Biochemist: How does a small protein get a grip on a surface that mixes exposed strands, aromatic rings and charged groups, when burying any polar atom means replacing the water around it? That is the problem at this site on a DUF695 domain-containing protein from an Emticicia bacterium.

The target sequence is: MTDKSIVAIIPYNPTEVWVFENGKPTELTTIEMDKIERLLEAYIREYNVPQLKRYNQWNEAFPKEHYKKEKFIIDLKRYKRQYVAIINAKGEKEVWINCFCSNPKYWEKYIVEVLDGGNCYFNLKINLTKDTYYDLMVN

The starting minibinder is: VDLHDIDPAELDWRDEDGVDRAVVEDDDGVPWIAIRRADPDDPDPVPVLVFIRLGRPLSPEKQARLDKILARLR

Predicted starting complex, target first:
């Protein structure tokens, strides 16, 4: 069951939501939201593998710098998510997932957008019809 | 500090090219540009919609995202 304390649905509106150029608004079922979380966990796990290697390599090469692990890898337990869902031109369901580790008061109603704030802010798109993802952007 | 704890009413907003912009400094002294819709006559005012870190150019991907946001806000 999706935890509403960390997930918010932001309705698609083409005048206020810039992440999709074309699409029709759609609803997400509980089953679809559970699937999104499973896929997100799997995709971030994949992302973290090379990031952990980078962390180890940087600390090995520059041990006096004391690089922090949380600057390299993402621990989803520390993030809230916003979902924006559409039906695309091919009739496939897509969702934009916007993740952040901050706690803005308006996060349940308005998109949280911080550019160049580090891996505290990242987003991606999932095609729920094809079980694929794209446009992973770590800010 | 969490930039989102800043009260938008306390910022020095300037209307530039159809959007409101203000400079704000976080607790670490890092400067940011805050952006919001230029006409906030709405009885439920929209908070700061975008924060952009100052002091270095955005990557092409982030700049493209910002361009889309600005087009929607005008």
């Amino acid at each position: 069951m999706t935890d509403k304390s960390i997930v918010a649905i932001i309705p698609y509106n083409p005048t206020e939501v810039w992440v999709f150029e074309n699409g029709k608004p759609t609803e997400l079922t509980t089953i679809e939201m559970d699937k999104i979380e499973r896929l997100l966990e799997a995709y971030i796990r994949e992302y973290n593998v090379p990031q952990l290697k980078r962390y180890n390599q940087w600390n090995e090469a520059f041990p006096k710098e004391h690089y922090k692990k949380e600057k390299f890898i993402i621990d989803l337990k520390r993030y809230k998510r916003q979902y924006v869902a559409i039906i695309n031109a091919k009739g496939e369901k897509e969702v934009w997932i916007n993740c952040f580790c901050s706690n803005p008061k308006y996060w349940e109603k308005y998109i949280v957008e911080v550019l160049d704030g580090g891996n505290c802010y990242f987003n991606l798109k999932i095609n729920l019809t094809k079980d694929t993802y794209y446009d992973l952007m770590v800010n | 500090v969490d930039l989102h704890d800043i009260d938008p009413a306390e910022l020095d907003w300037r209307d530039e090219d159809g959007v409101d912009r203000a400079v704000v400094e976080d607790d670490d002294g890092v400067p940011w540009i805050a952006i919001r819709r230029a006409d906030p006559d709405d009885p439920d005012p929209v908070p700061v919609l975008v924060f952009i870190r100052l002091g270095r150019p955005l990557s092409p991907e982030k700049q493209a995202r910002l361009d889309k946001i600005l087009a929607r806000l005008r």

Structural biologist: All structures and binding effects here are predicted in silico, not measured.

Biochemist: The first design has V46→I and I69→V. The binder's loop residue V46 rests on target Y110, and its helix residue I69 on target W18 and E113. Is this an upgrade?

Structural biologist: No, a predicted downgrade. I46 only grazes Y110, and V69 keeps W18 but loses E113, perhaps for lack of reach. The starting design stays.

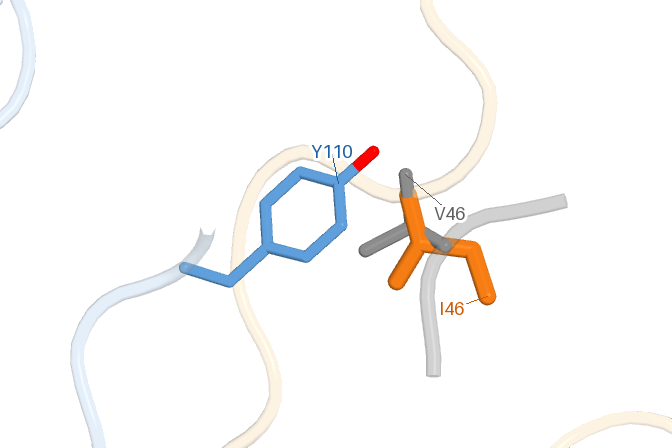
V46→I beside target Y110, with the old side chain gray, the new one orange and target residues blue. Dashes in these pictures mark polar contacts in a single prediction; the text counts only contacts that most of the models share.

Biochemist: Next come R53→H and R65→A. Strand residue R53 brushes target L115 and D116. Helix residue R65 lies against target W18 and M137, salt-bridges E113 and hydrogen-bonds to N123. How well does this design bind?

Structural biologist: Probably far less well, and no reliable pose emerges. Alanine cannot supply arginine's charge, hydrogen bonding or long packing surface, so I suspect R65→A, though it isn't isolated.

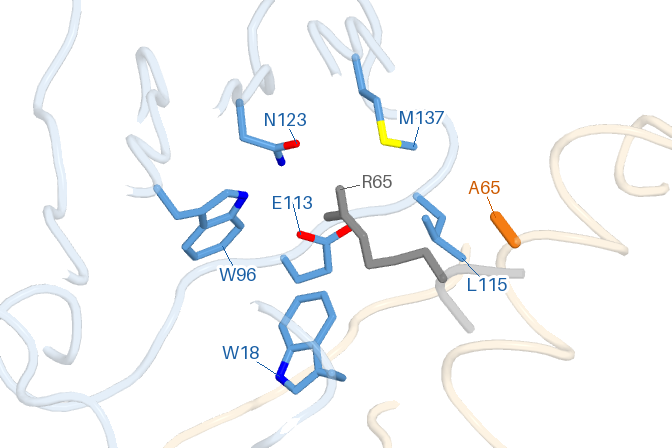
R65→A with target W18, E113, N123 and M137.

Biochemist: Take I69→N with R72→H. Besides I69's contacts with target W18 and E113, helix residue R72 touches target T15 and W18 and hydrogen-bonds to the P14 backbone. How does binding compare?

Structural biologist: It is predicted to be much worse. Both new residues touch only W18. Asparagine probably covers that ring poorly, and histidine may be too short for the neighboring loop contacts.

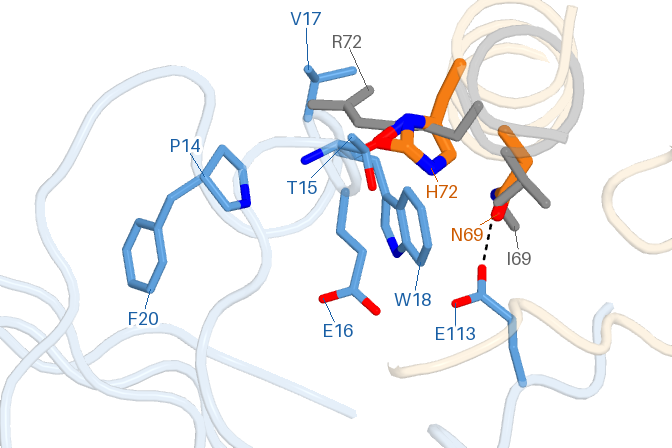
I69→N and R72→H near target P14, T15, W18 and E113.

Biochemist: Imagine V50→Y, where the strand valine contacts target E113, plus R72→F at that same arginine. What happens to affinity?

Structural biologist: Lower, by prediction. Y50 adds W18, and F72 spreads along target T15, E16, V17 and W18. But phenylalanine cannot donate the hydrogen bond to P14, and binder K68 loses its salt bridge to target E21. The extra aromatic contact apparently doesn't compensate.

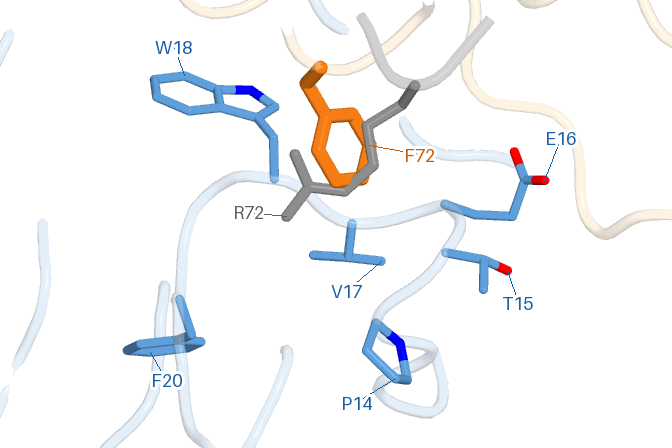
R72→F along target P14 to W18.

Biochemist: Your verdict on L49→M and L66→W? Strand residue L49 skims target I111 and E113, while helix residue L66 sits against target L115.

Structural biologist: A large hindrance in the model. M49 remains marginal and W66 still meets L115, but binder L58 loses that leucine. The bulky indole may crowd the packing there.

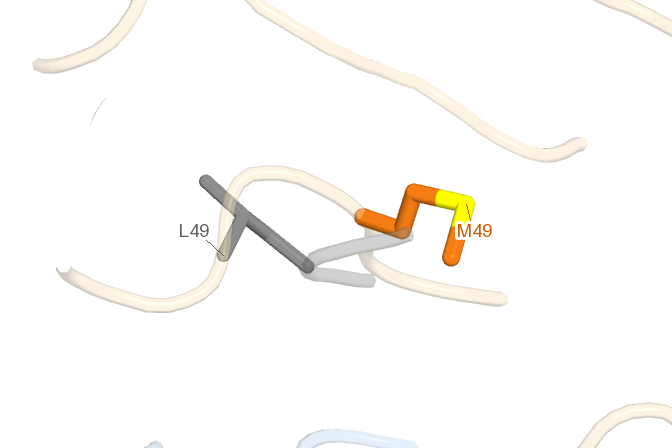
L49→M, with no target residue close enough to draw.

Biochemist: What about L49→D at that same position, with D42→P in a loop where the aspartate has no lasting target contact? An upgrade?

Structural biologist: Yes, a predicted upgrade, and both carry forward into the best design so far. P42 makes no steady contact and D49 hardly meets E113, so their own contacts don't explain it. Elsewhere, binder P45, V50 and L58 gain target Y106, L115 and D116, respectively. The effect may be indirect, through the binder's shape.

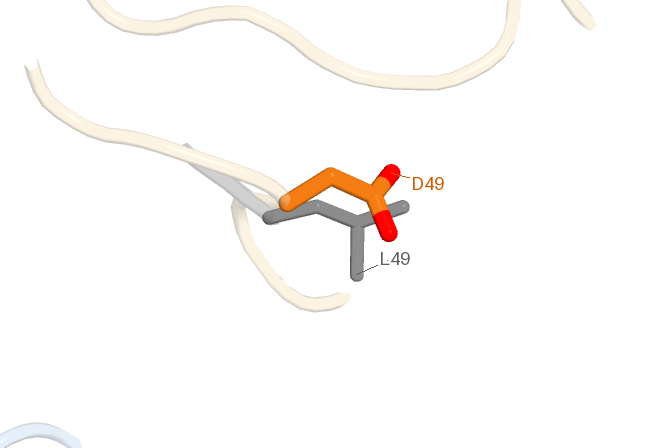
L49→D, with no target residue near enough to show.

Biochemist: Now L3→S and D49→F. Loop residue L3 currently leans on target V114, and D49 grazes target E113. How well does that bind?

Structural biologist: Probably much less well. S3 lets go of the target, while F49 merely brushes I111 and E113. This likely gives up a hydrophobic contact for a ring with little to pack against.

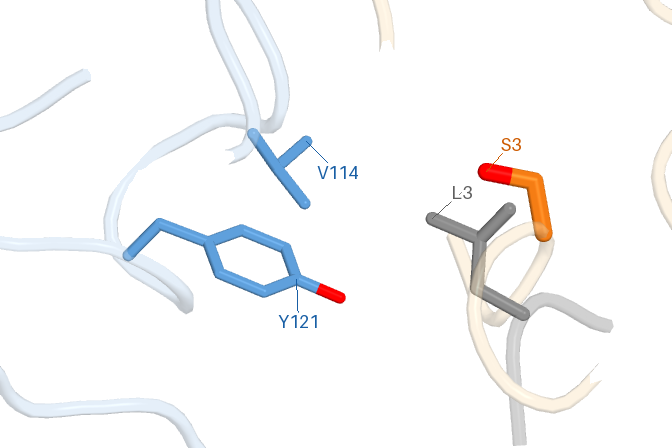
L3→S near target V114 and Y121.

Biochemist: Consider F51→P and R72→P. Strand residue F51 pairs its backbone with target E113 and L115 and rests on V114. R72 now hydrogen-bonds to target T15, salt-bridges E16 and touches W18. How does this compare?

Structural biologist: Predicted binding is far worse, with no dependable pose. Proline lacks the backbone NH used in strand pairing and can also disrupt a helix, so either substitution could be responsible.

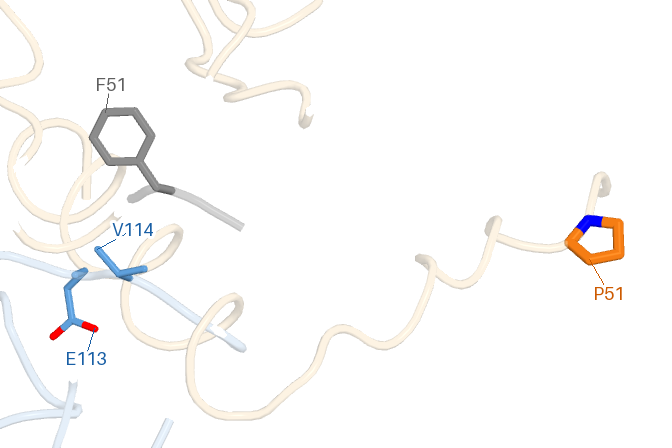
F51→P with target E113 and V114, the variant overlaid on the earlier design's pose.

Biochemist: Suppose K62→Q and I69→L. Helix residue K62 salt-bridges target D116, touches M137 and N139, and hydrogen-bonds to the N139 backbone. I69 still meets target W18 and E113. And the affinity?

Structural biologist: Expected to be lower. Q62 keeps M137 and the hydrogen bond but loses the salt bridge. L69 keeps both partners, yet nearby binder K68 loses target V17 and R72 its hydrogen bond to T15. Lost charge or altered helix packing could contribute.

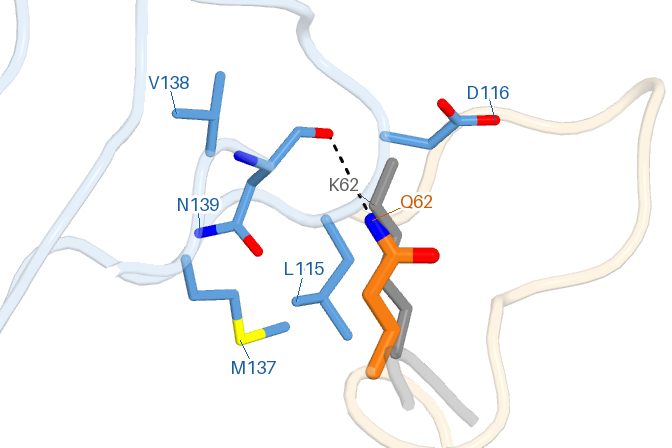
K62→Q near target D116, M137 and N139.

Biochemist: Then K62→S at the same lysine, with P47→L, where the loop proline touches target Y110. Help or hindrance?

Structural biologist: A predicted help, and both join the best design so far. L47 reaches Y106 as well as Y110, and binder D2 and H4 gain hydrogen bonds to the target's N103 backbone and Y106, respectively. S62 scarcely touches anything, so the salt bridge is dispensable here. Leucine against those tyrosines plausibly outweighs its loss.

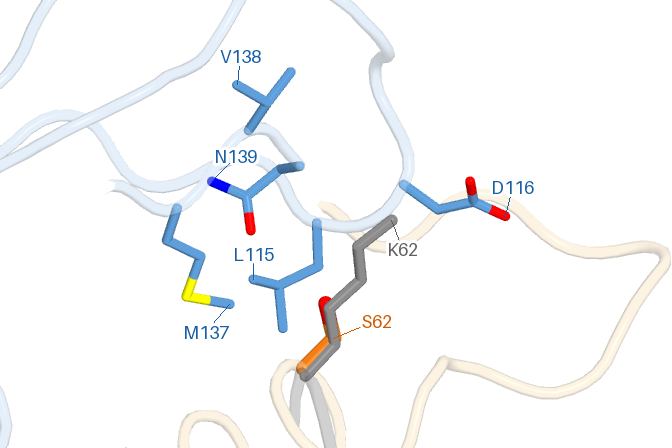
K62→S near target D116, M137 and N139.

Biochemist: From there, L47→E and S62→G, replacing the leucine on target Y106 and Y110 and the serine skimming target L115, M137 and N139. An upgrade?

Structural biologist: No, a computed downgrade. E47 keeps only Y110, G62 stays marginal, and binder H4 and V48 lose their hydrogen bonds to Y106. A carboxylate probably suits the rings less well, and glycine may loosen the helix.

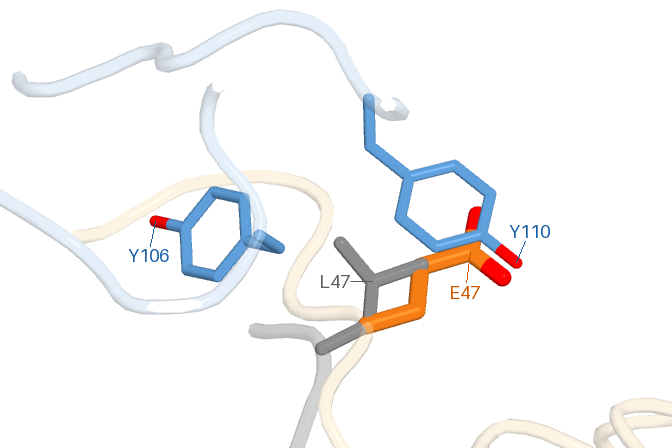
L47→E beside target Y106 and Y110.

Biochemist: How well does it bind with L47→Y and V48→D? L47 contacts those tyrosines, and its loop neighbor V48 hydrogen-bonds through its backbone to target Y106.

Structural biologist: Probably far less well, and the model finds no convincing pose. Tyrosine might be too large, or aspartate might put a charge where water can't reach it.

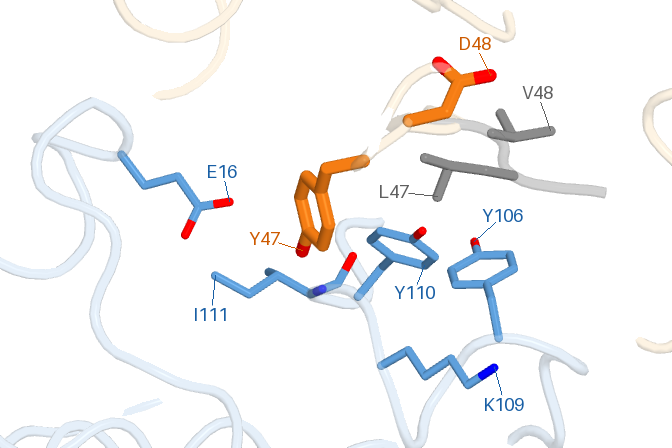
L47→Y and V48→D near target Y106 and Y110, the variant overlaid on the earlier design's pose.

Biochemist: Next, D44→G and I52→E. Loop residue D44 touches target Y110, and strand residue I52 touches target L115. How does binding compare?

Structural biologist: It is modelled as much worse, and the pose shifts. G44 nearly leaves Y110, and E52 has no stable contact. Binder S59 picks up target D116, but the D2 and H4 hydrogen bonds go. A charge beside hydrophobic L115 is a plausible cause.

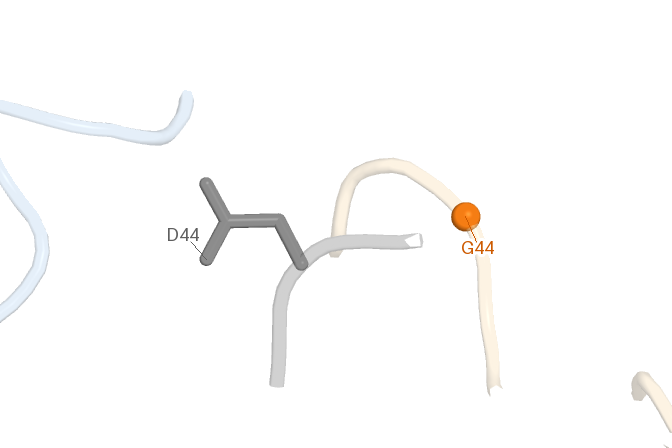
D44→G, with the old binder overlaid on the new pose and no target residue close enough to draw.

Biochemist: Imagine L47→P and F51→P, changing the leucine on the target's tyrosines and the phenylalanine paired with its strand. What of affinity?

Structural biologist: Far lower, by prediction, without a credible pose. Earlier designs dock with proline at 47, whereas neither design with proline at 51 does. That points toward broken strand pairing.

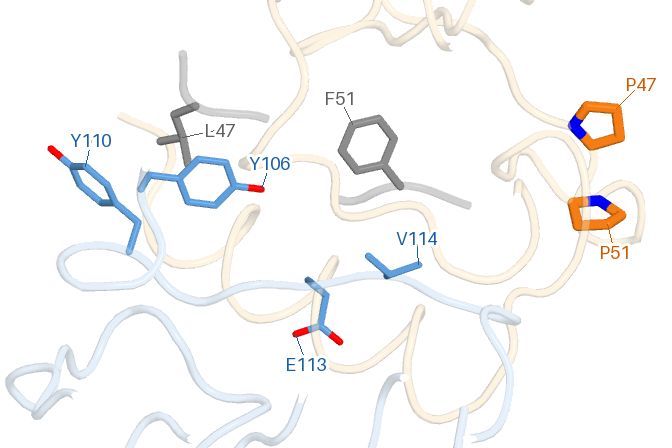
L47→P and F51→P with target Y106, Y110, E113 and V114, the variant overlaid on the earlier design's pose.

Biochemist: Your verdict on L47→N and I69→R, where the old side chains meet target Y106 and Y110, and W18 and E113, respectively?

Structural biologist: A major predicted hindrance. R69 keeps W18 and forms a salt bridge with E113, but N47 loses Y106, and the D2 and H4 hydrogen bonds disappear. A new ion pair apparently cannot make up for swapping out both hydrophobic side chains.

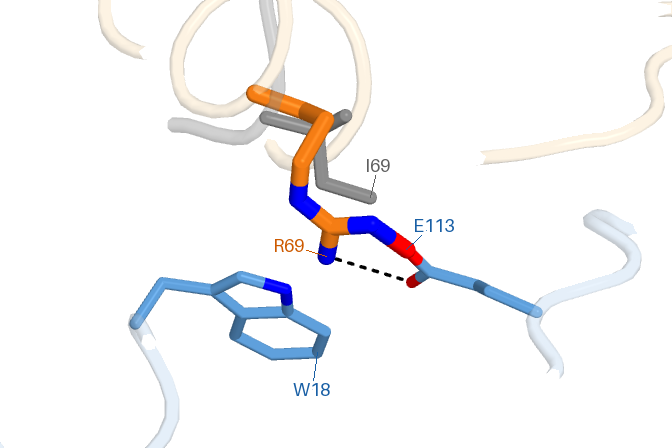
I69→R with target W18 and E113.

Biochemist: Is V50→Y with F51→W an upgrade? V50 now contacts target E113 and L115, while F51 pairs with their backbones and covers V114.

Structural biologist: No, a steep predicted downgrade, with no trustworthy pose. Larger neighboring rings may keep the strands from meeting. The earlier design with Y50 does dock, which casts suspicion on tryptophan or the combination.

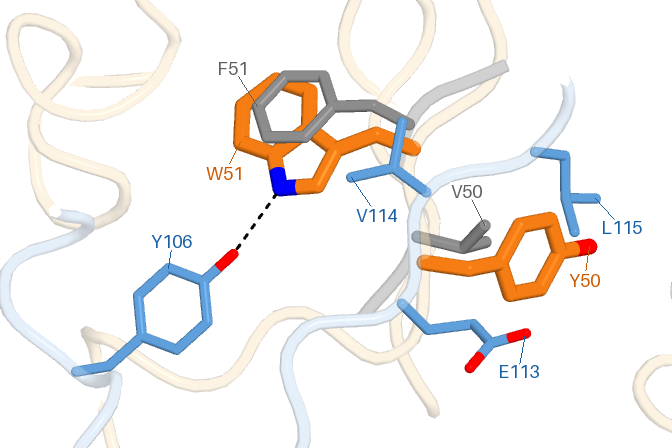
V50→Y and F51→W near target E113, V114 and L115.

Biochemist: Now W32→Y and S62→K. W32, on another binder strand, rests on target V114, and S62 only skims target L115, M137 and N139. How well does this bind?

Structural biologist: Probably better, and both carry forward. Y32 keeps V114, while K62 restores the D116 salt bridge and the hydrogen bond to the N139 backbone. Binder H4 also gains a hydrogen bond to target S102. Lysine seems useful alongside L47, though tyrosine may share the credit.

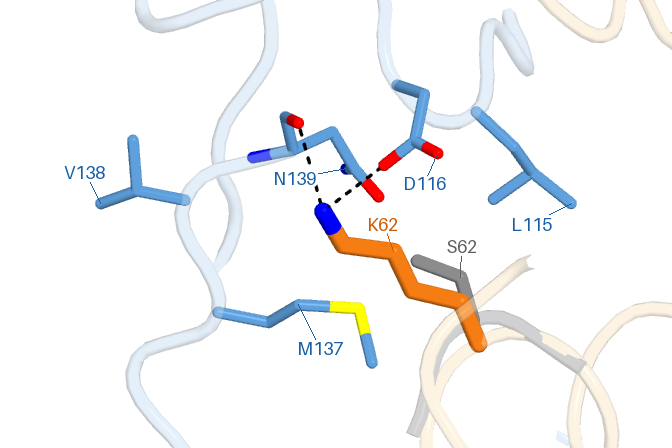
S62→K near target D116, M137 and N139.

Biochemist: And V50→K with F51→Y, at the strand positions facing target E113, V114 and L115? How does that compare?

Structural biologist: Predicted binding is far worse, and no pose is convincing. Although E113 is acidic, lysine would also sit by hydrophobic L115, and tyrosine's hydroxyl may lack a partner. Either could disturb the pairing.

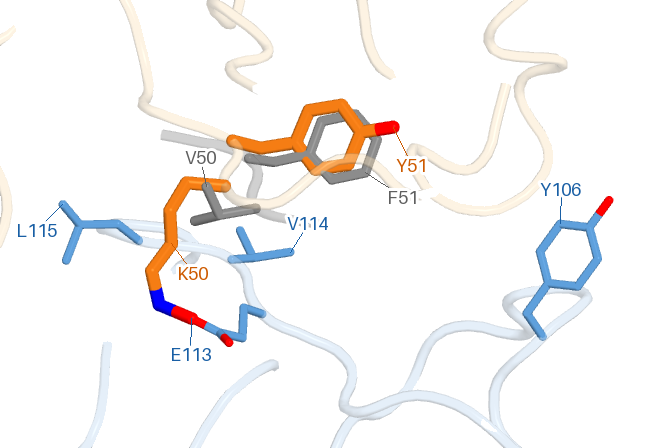
V50→K and F51→Y near target E113, V114 and L115.

Biochemist: Which design is best overall?

Structural biologist: The one with W32→Y, D42→P, P47→L and L49→D, with lysine back at 62. It is predicted to bind far better than the start, with a confidently modelled interface.

Its sequence is: VDLHDIDPAELDWRDEDGVDRAVVEDDDGVPYIAIRRADPDPPDPVLVDVFIRLGRPLSPEKQARLDKILARLR

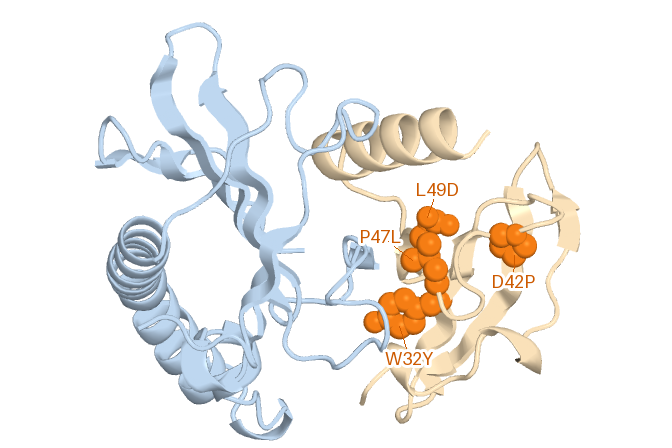
The final complex, target pale blue and binder pale orange, with side chains that differ from the start as orange spheres.

Biochemist: So what does this target want?

Structural biologist: The predictions favor a binder strand whose F51 and R53 backbones pair with the target's E113 to L115 stretch. Around it, they favor compact hydrophobic residues at 50, 52 and 66 against target L115, and phenylalanine at 51 and tyrosine at 32 over V114. Leucine at 47 suits target Y106 and Y110, while 49 contributes little contact and accepts aspartate.

On the helix, they favor isoleucine at 69 against target W18, with long basic side chains reaching acidic partners: K62 to D116, R65 to E113 and R72 to E16. Of these, the lysine can be spared, though the best design has it.

They disfavor proline in the pairing strand, bulkier side chains at 50, 51 or 66, charges at 48, 50 or 52, and polar replacements at 47 or 69. Since the substitutions come in pairs, each single-position preference remains an inference.